Nanobody substitutions against a Nonomuraea DUF4180 domain-containing protein

Target sequence: MDAVYVYEEDGEPLRGADDALDLIAAAWAAGAAWVAVPAHRLHDDFFRLHTGVAGEMAQKFVNYRRGLAIVGDVSRHAVAGSAFQAWVHESNRGSHLWFVDDLPGLAARLVPAGGGEAGTQASSR

Starting nanobody: QVQLVESGGALVQPGGSLRLSCAASGFTSSPLRMRWYRQAPGKEREWVAGMRIRSGRLSYEDSVKGRFTISRDDARNTVYLQMNSLKPEDTAVYYCNVFLVRSYWGQGTQVTVSS

Co-folded model of the target and the binder:
């Protein structure tokens, strides 16, 4: 069962690769494979894909083989037809970035159907 | 034995200035972030300002930008919050916070802005 490091509900907005590295370091120190971040902790630029913030942060989690879960309501950013809505859908089909409503939903999703890497199709790493 | 000791809280008139200090000790490794939070009566504690230690990057909550400045004295392992143009809504207990793997908190120092 994967351990989850739950990040703090209040603090500075998270907006880049340095923030992702800090989260990954904290997860490593805590023995966790996943970091759960409340959605309101993310700087608005995360939700604007053209800024590159979301991609940069997600790539760090891929590189260090950690999962990132954005927890909470992102509906004000996932306006119908938006690039962000599409990206949420695609990310949730993968294994390294998930958007979930709450921590119980994350925990349920981490219960594996056939292994520790939920949602991955790729056999090569 | 992580210890955070805030000082500098006082009663001050609107428009005044105040400098808070936080002396940090007892860390076995370098912290990632040092921050200030505040809690007004009947409200939840809220983040005010922060510093990412390795890069020196500073960040501020919108309502204090341009009025508050966070800074650090590396030689004394002390962080400061310079508060200018104080308003009654800045009245709160101000807490020092240090983030490593988790947050460590000071006891708080009271700032009151009243005519």
């Amino acid at each position: 069962m994967d351990a989850v490091y739950v990040y703090e509900e209040d603090g500075e907005p998270l907006r880049g690769a340095d923030d992702a590295l800090d989260l990954i370091a904290a997860a490593w120190a805590a023995g966790a494979a996943w970091v759960a971040v409340p959605a309101h902790r993310l700087h608005d630029d995360f939700f604007r894909l053209h800024t590159g913030v979301a991609g940069e942060m997600a790539q760090k989690f891929v590189n260090y083989r950690r999962g990132l879960a954005i927890v909470g309501d992102v509906s004000r950013h996932a306006v119908a037809g938006s690039a962000f809505q599409a990206w949420v859908h695609e990310s949730n089909r993968g294994s390294h970035l998930w958007f979930v409503d709450d921590l119980p939903g994350l925990a349920a999703r981490l219960v594996p159907a056939g292994g520790g890497e939920a949602g991955t199709q790729a056999s090569s790493r | 034995q992580v210890q955070l000791v805030e000082s500098g809280g006082a009663l001050v008139q609107p428009g005044g200035s105040l400098r808070l200090s936080c002396a940090a000790s007892g860390f076995t490794s370098s912290p990632l972030r040092m921050r200030w939070y505040r809690q007004a009566p009947g409200k939840e504690r809220e983040w005010v300002a922060g510093m990412r230690i390795r890069s020196g990057r500073l960040s501020y909550e919108d309502s204090v930008k341009g009025r508050f400045t966070i800074s650090r004295d590396d030689a004394r392992n002390t962080v400061y919050l310079q508060m200018n143009s104080l308003k009654p809504e800045d009245t709160a207990v101000y807490y020092c916070n240090v983030f490593l793997v988790r947050s460590y908190w000071g006891q708080g120092t009271q700032v009151t802005v009243s005519s």

The target site combines an acidic strand and loop (Tyr5 to Leu14) with a helical face carrying Asp18, Asp19, Asp22 and several alanines. All structures and binding changes here come from computation, not laboratory measurement. Numbering is sequential along each chain, rather than by an antibody scheme.

Every substitution is in the binder. Each mutant is built on the best design so far and replaces it only if predicted to bind better.

1. Problem: How does the mutant with Arg57 to Lys, Ser59 to Lys and Phe99 to Ile fare? Solution: Far worse, by prediction. In the starting design, CDR2's Arg57 pairs with target Asp19, and CDR3's Phe99 rests against target Tyr7 and Glu8. No reliable pose emerges, perhaps because Lys and Ile reproduce these contacts poorly.

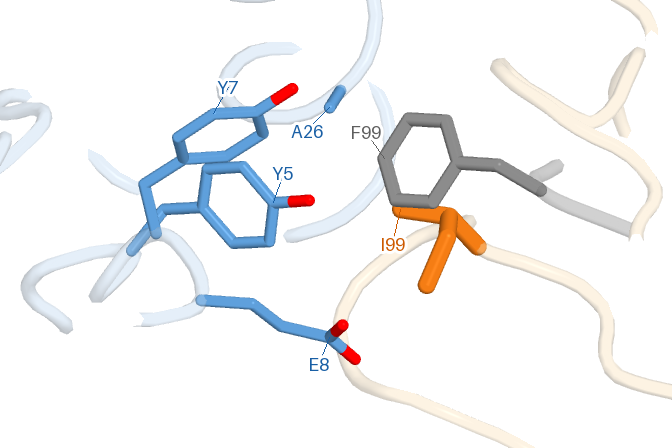
Phe99 to Ile near target Tyr5, Tyr7 and Glu8, with the old side chain gray, the new orange and the target blue. Here and below, any dashes link polar atoms that lie close in one sampled model; the text counts only contacts that most of the models share.

2. Problem: Arg33 to Asp, Arg35 to Met and Arg52 to Ser: good idea or bad? Solution: Bad; predicted binding drops sharply. These CDR1 and CDR2 arginines form salt bridges across target Glu8, Glu12, Asp18, Asp19 and Asp22. Stripping their charge and adding an acid plausibly explains the uncertain placement.

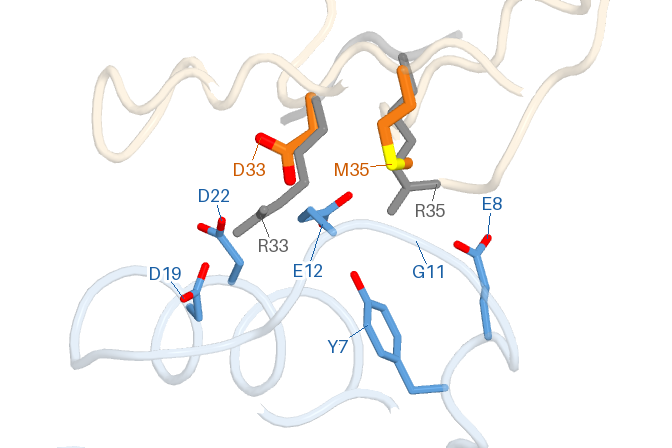
Arg33 to Asp and Arg35 to Met, overlaid near target Glu8, Glu12, Asp19 and Asp22.

3. Problem: Do Arg54 to Val and Ser103 to Arg strengthen, weaken or preserve binding? Solution: They greatly weaken it, by this estimate, leaving no dependable pose. Arg54 has no steady contact to lose, but CDR3's Ser103 hydrogen-bonds to target Glu8, where Arg may be too bulky.

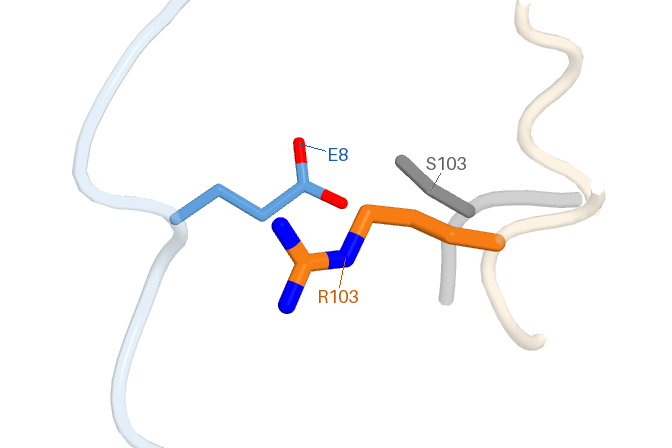
Ser103 to Arg, overlaid near target Glu8.

4. Problem: Say we engineer Arg35 to Lys, Ser59 to His and Phe99 to Leu. Gain, loss or no change? Solution: A large predicted loss, with the pose unresolved. Arg35 bridges target Glu8 and Glu12 and hydrogen-bonds to target Tyr7. Lys keeps the charge but lacks the forked tip; losing Phe99's ring may also matter.

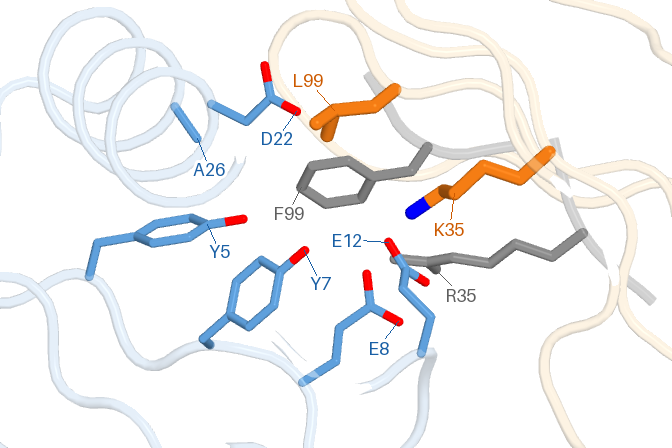
Arg35 to Lys and Phe99 to Leu near target Tyr7, Glu8 and Glu12.

5. Problem: How do Leu32 to Pro, Arg52 to Gly and Arg54 to Val fare? Solution: Better, by prediction, and all are carried forward. The binder shifts. Where CDR1's Leu32 touches only target Asp22, Pro also meets target Tyr7, Leu23 and Ala26. Val54 lies against target Ala25, while its backbone and binder Ser55 hydrogen-bond to target Asp22. This closer fit apparently outweighs losing Arg52's salt bridges to target Asp18 and Asp22, along with some polar contacts from binder Arg33, Arg35 and Tyr37.

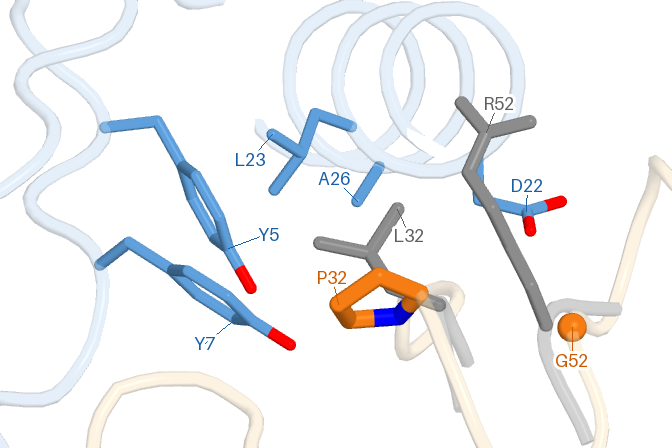
Leu32 to Pro and Arg52 to Gly near target Tyr7, Asp22, Leu23 and Ala26, with the old binder overlaid.

6. Problem: Are Ser29 to Phe, Pro32 to Val and Val54 to Phe a good idea? Solution: No; expected binding falls steeply, and placement becomes unreliable. Ser29 only grazes target Ala29 and Ala30, but Pro32 and Val54 sit against the helix, which may not accommodate different shapes.

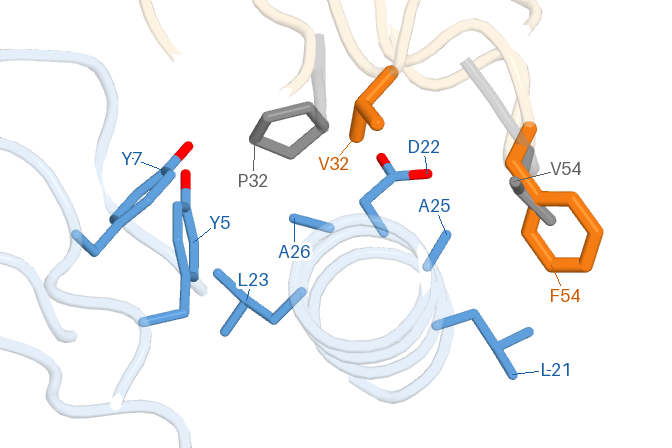
Pro32 to Val and Val54 to Phe near target Asp22, Ala25 and Ala26.

7. Problem: What is the estimate for Ser30 to Pro, Pro32 to Val and Arg33 to Pro? Solution: Much weaker predicted binding, without a credible pose. Pro cannot replace Arg33's salt bridges to target Glu12 and Asp19, and rearranging prolines could distort CDR1.

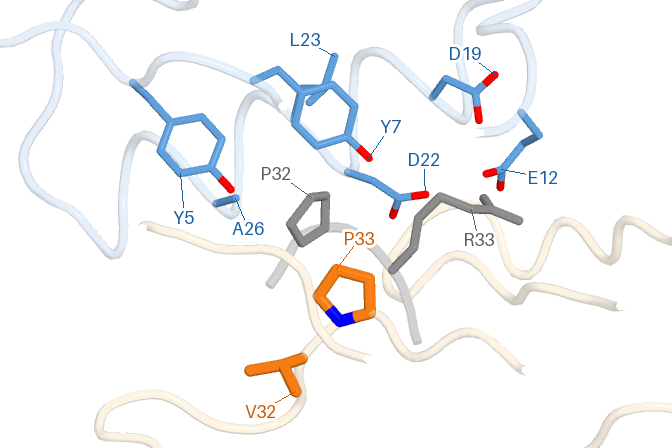
Arg33 to Pro and Pro32 to Val, overlaid near target Glu12, Asp19 and Asp22.

8. Problem: Suppose we make Gly52 to Ser and Arg57 to Tyr. Gain or loss? Solution: A heavy computed loss, with no settled pose. Tyr lacks the charge that pairs Arg57 with target Asp19, and Ser adds bulk where Gly52 skims target Asp22.

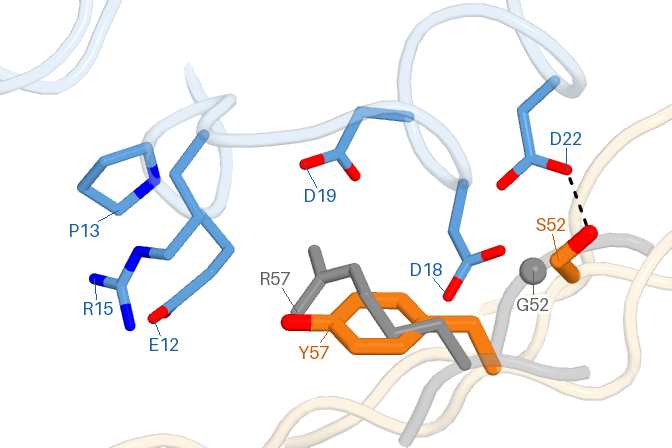
Arg57 to Tyr and Gly52 to Ser near target Asp18, Asp19 and Asp22.

9. Problem: How do Ser55 to Asn, Phe99 to Tyr and Ser103 to Asp fare? Solution: Far worse in the model, which cannot place the mutant reliably. Asn may disrupt Ser55's hydrogen bonding to target Asp22, while Asp103 could repel target Glu8.

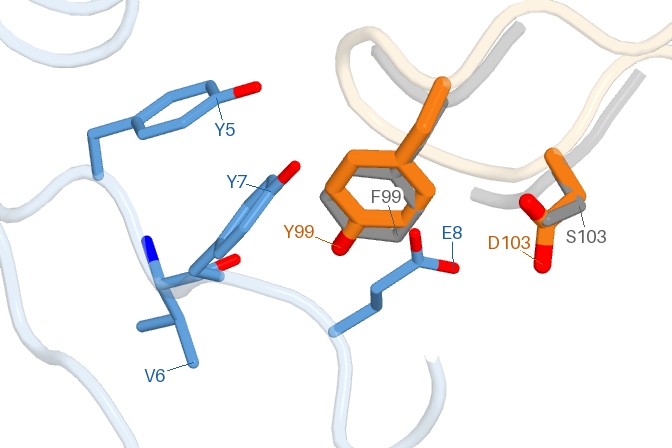
Phe99 to Tyr and Ser103 to Asp, overlaid near target Tyr5, Tyr7 and Glu8.

10. Problem: Gly52 to Thr with Ser59 to Lys: good idea or bad? Solution: Bad; predicted affinity plunges and the pose is uncertain. Ser59 hydrogen-bonds to target Glu12, which Lys might seem to suit. Crowding by Lys, or by Thr near target Asp22, is a possible explanation.

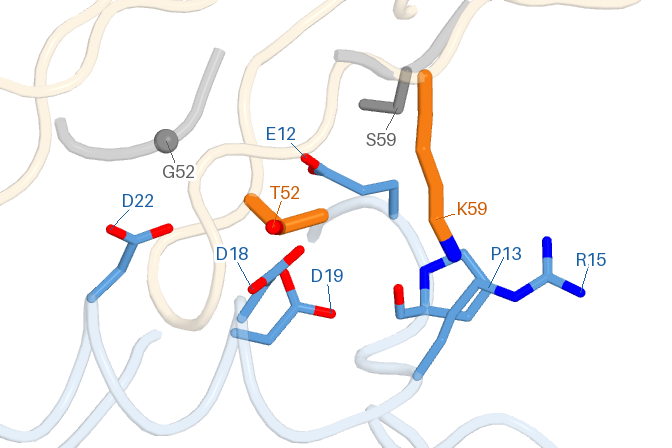
Ser59 to Lys and Gly52 to Thr, overlaid near target Glu12, Asp19 and Asp22.

11. Problem: Do Pro32 to Leu and Val54 to Lys strengthen or weaken binding? Solution: They weaken it, by this estimate. The binder shifts, and Leu32 touches target Ala25 and Ala26 but misses Tyr7, Asp22 and Leu23. Lys54 finds no steady partner, and binder Ser55 releases target Asp22. Some starting polar contacts return, apparently without compensating.

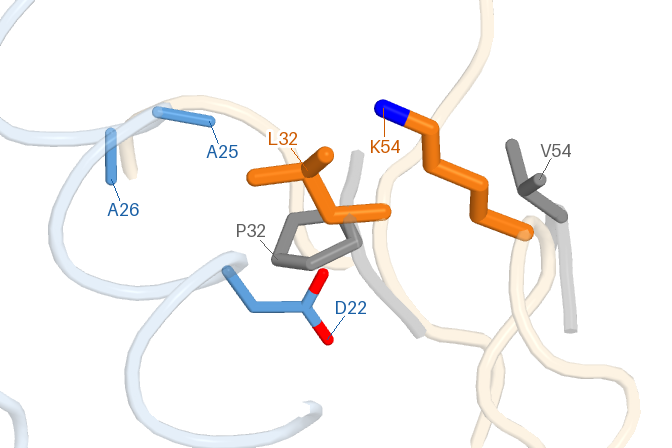
Pro32 to Leu and Val54 to Lys near target Asp22, Ala25 and Ala26, with the old binder overlaid.

12. Problem: Say we introduce Gly52 to Thr, Ser55 to Lys and Phe99 to Lys. Gain or loss? Solution: A large modelled loss, with no trustworthy pose. Extra positive charge seemingly cannot replace Ser55's bonds to target Asp22 or Phe99's packing against target Tyr5 and Tyr7.

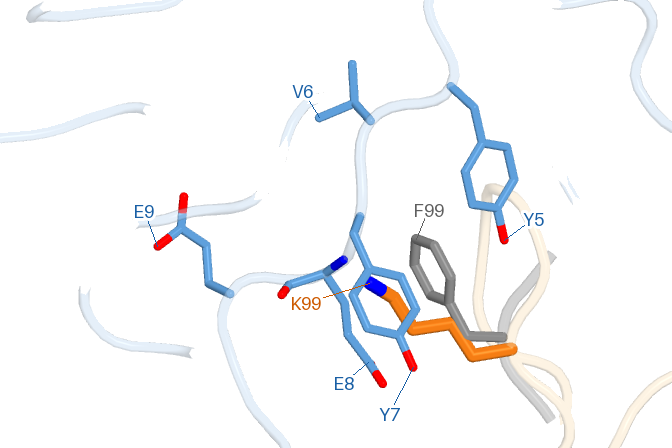
Phe99 to Lys, overlaid near target Tyr5, Tyr7 and Glu8.

13. Problem: How do Ser29 to Asp and Gly52 to Asp fare? Solution: Far worse, by prediction, with placement in doubt. Both original residues make only glancing contact, but Asp52 would bring negative charge beside target Asp22, probably causing repulsion.

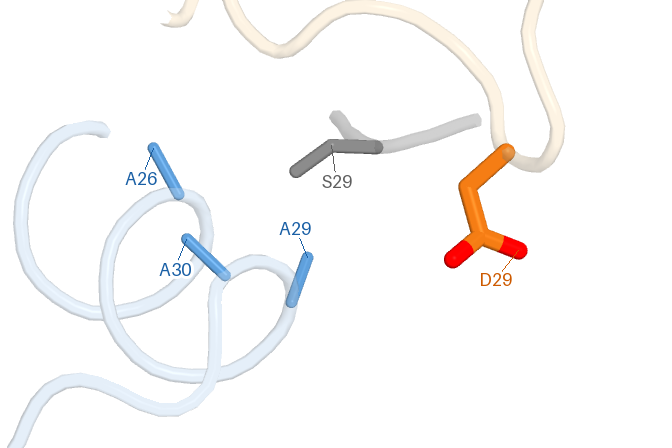
Ser29 to Asp, overlaid near target Ala26, Ala29 and Ala30.

14. Problem: Are Ser30 to Thr and Ser59 to Phe a good idea? Solution: Yes; predicted affinity rises, and both are kept. Thr30, like Ser, merely brushes target Ala26 and Ala29. Phe59 trades a hydrogen bond to target Glu12 for packing against it. Binder Arg33 loses its packing there but regains its salt bridge to target Asp22, while framework Tyr37 and Trp47 engage target Asp10 and Gly11. The contacts point toward Phe59, though neither substitution is tested alone.

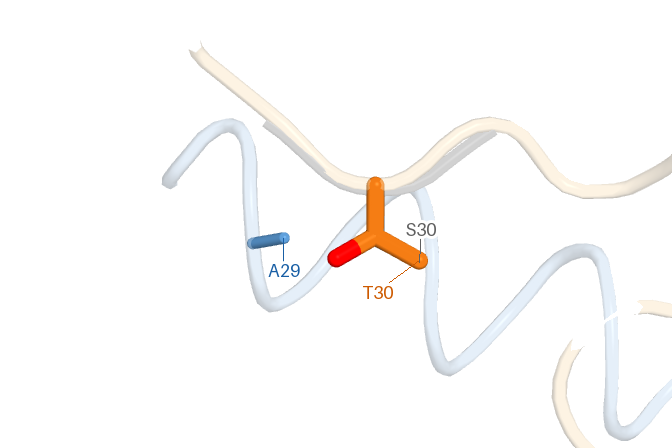
Ser30 to Thr near target Ala29.

15. Problem: What is the estimate for Thr30 to Trp, Arg33 to His and Phe99 to Tyr? Solution: Greatly weakened predicted binding, with no convincing pose. Shorter and mostly neutral, His is unlikely to span target Glu12, Asp19 and Asp22 as Arg33 does. The other substitutions add bulk.

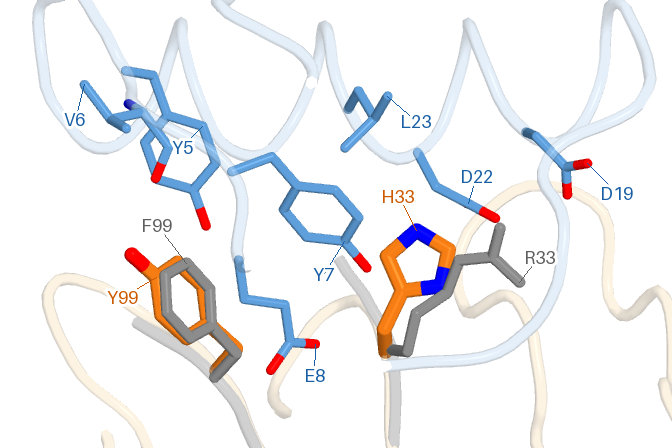
Arg33 to His and Phe99 to Tyr, overlaid near target Tyr7, Asp19 and Asp22.

16. Problem: Suppose we make Ser55 to Tyr and Leu100 to Tyr. Gain or loss? Solution: A steep predicted loss, leaving the pose undetermined. Ser55 nestles against target Asp18 and Asp22, and Leu100's backbone hydrogen-bonds to target Tyr5. Large rings may obstruct these close approaches.

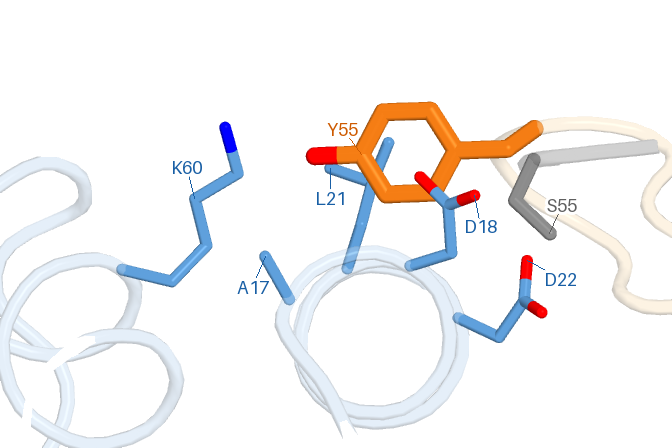
Ser55 to Tyr, overlaid near target Asp18, Leu21 and Asp22.

17. Problem: How do Thr30 to Arg and Arg57 to Asn fare? Solution: Far worse, as computed. Arg30 stays peripheral. Asn57 reduces the salt bridge with target Asp19 to a hydrogen bond and loses contact with target Asp18. Binder Arg33 also leaves target Asp22 and approaches target Arg41, so poorer charge matching is a likely cause.

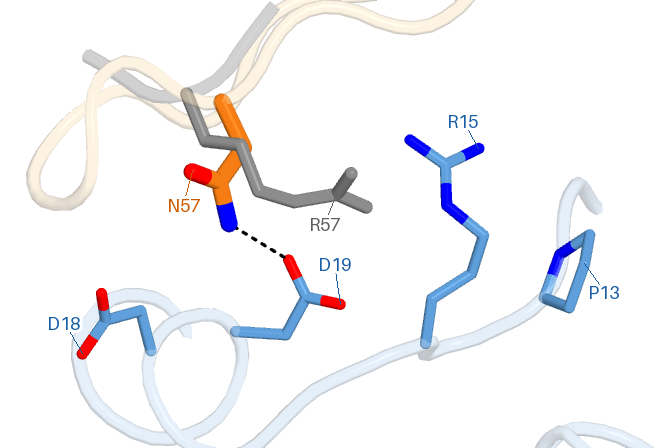
Arg57 to Asn near target Asp18 and Asp19.

18. Problem: Pro31 to Ala with Leu100 to Phe: good idea or bad? Solution: Bad; predicted binding drops sharply. Ala31 loses Pro's slight contact with target Ala26. Phe100 meets target Tyr5, Ala26 and Ala30 but lacks Leu's backbone hydrogen bond. Binder Pro32 and Val54 lose target Leu23 and Leu21, respectively, suggesting a loosened fit against the helix.

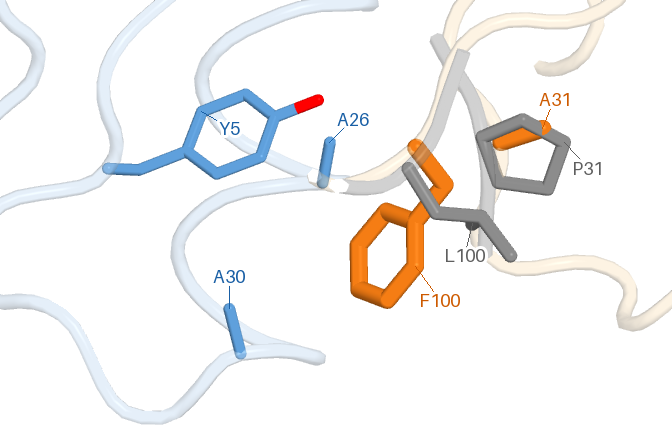
Leu100 to Phe and Pro31 to Ala near target Tyr5, Ala26 and Ala30.

The best design overall is mutant 14, carrying Thr30, Pro32, Gly52, Val54 and Phe59. It is predicted to bind far better than the start, with a confidently modelled interface.

Final nanobody: QVQLVESGGALVQPGGSLRLSCAASGFTSTPPRMRWYRQAPGKEREWVAGMGIVSGRLFYEDSVKGRFTISRDDARNTVYLQMNSLKPEDTAVYYCNVFLVRSYWGQGTQVTVSS

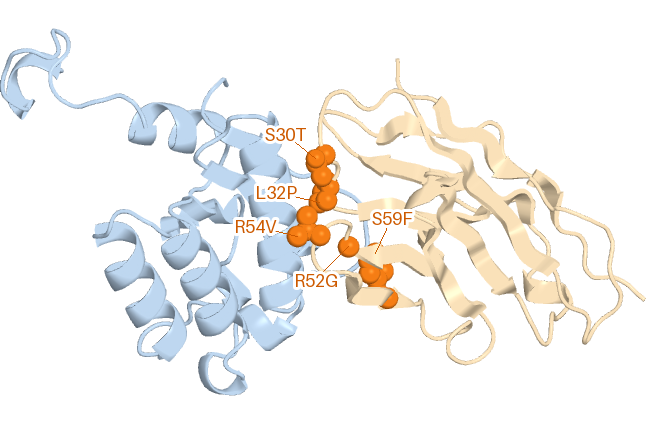
The final complex, with the target pale blue, the binder pale orange and side chains differing from the start as orange spheres.

What does this target want? Every mutant combines substitutions, so individual preferences are inferences. The predictions favor arginines at binder positions 33, 35 and 57, facing target Glu8, Glu12, Asp19 and Asp22. Against the helix, they favor compact binder residues: Pro32 and Val54 for packing, Gly52 for room and Ser55 for hydrogen bonding. Along the strand and loop, they favor binder Phe59, Phe99, Tyr37 and Trp47, with Leu100's backbone and Ser103 supplying hydrogen bonds.

They disfavor replacing those arginines, placing acids near the target's acids, and enlarging binder positions 52, 54, 55 or 100 once the helix fit is established. Positive charge appears useful only where its shape also fits.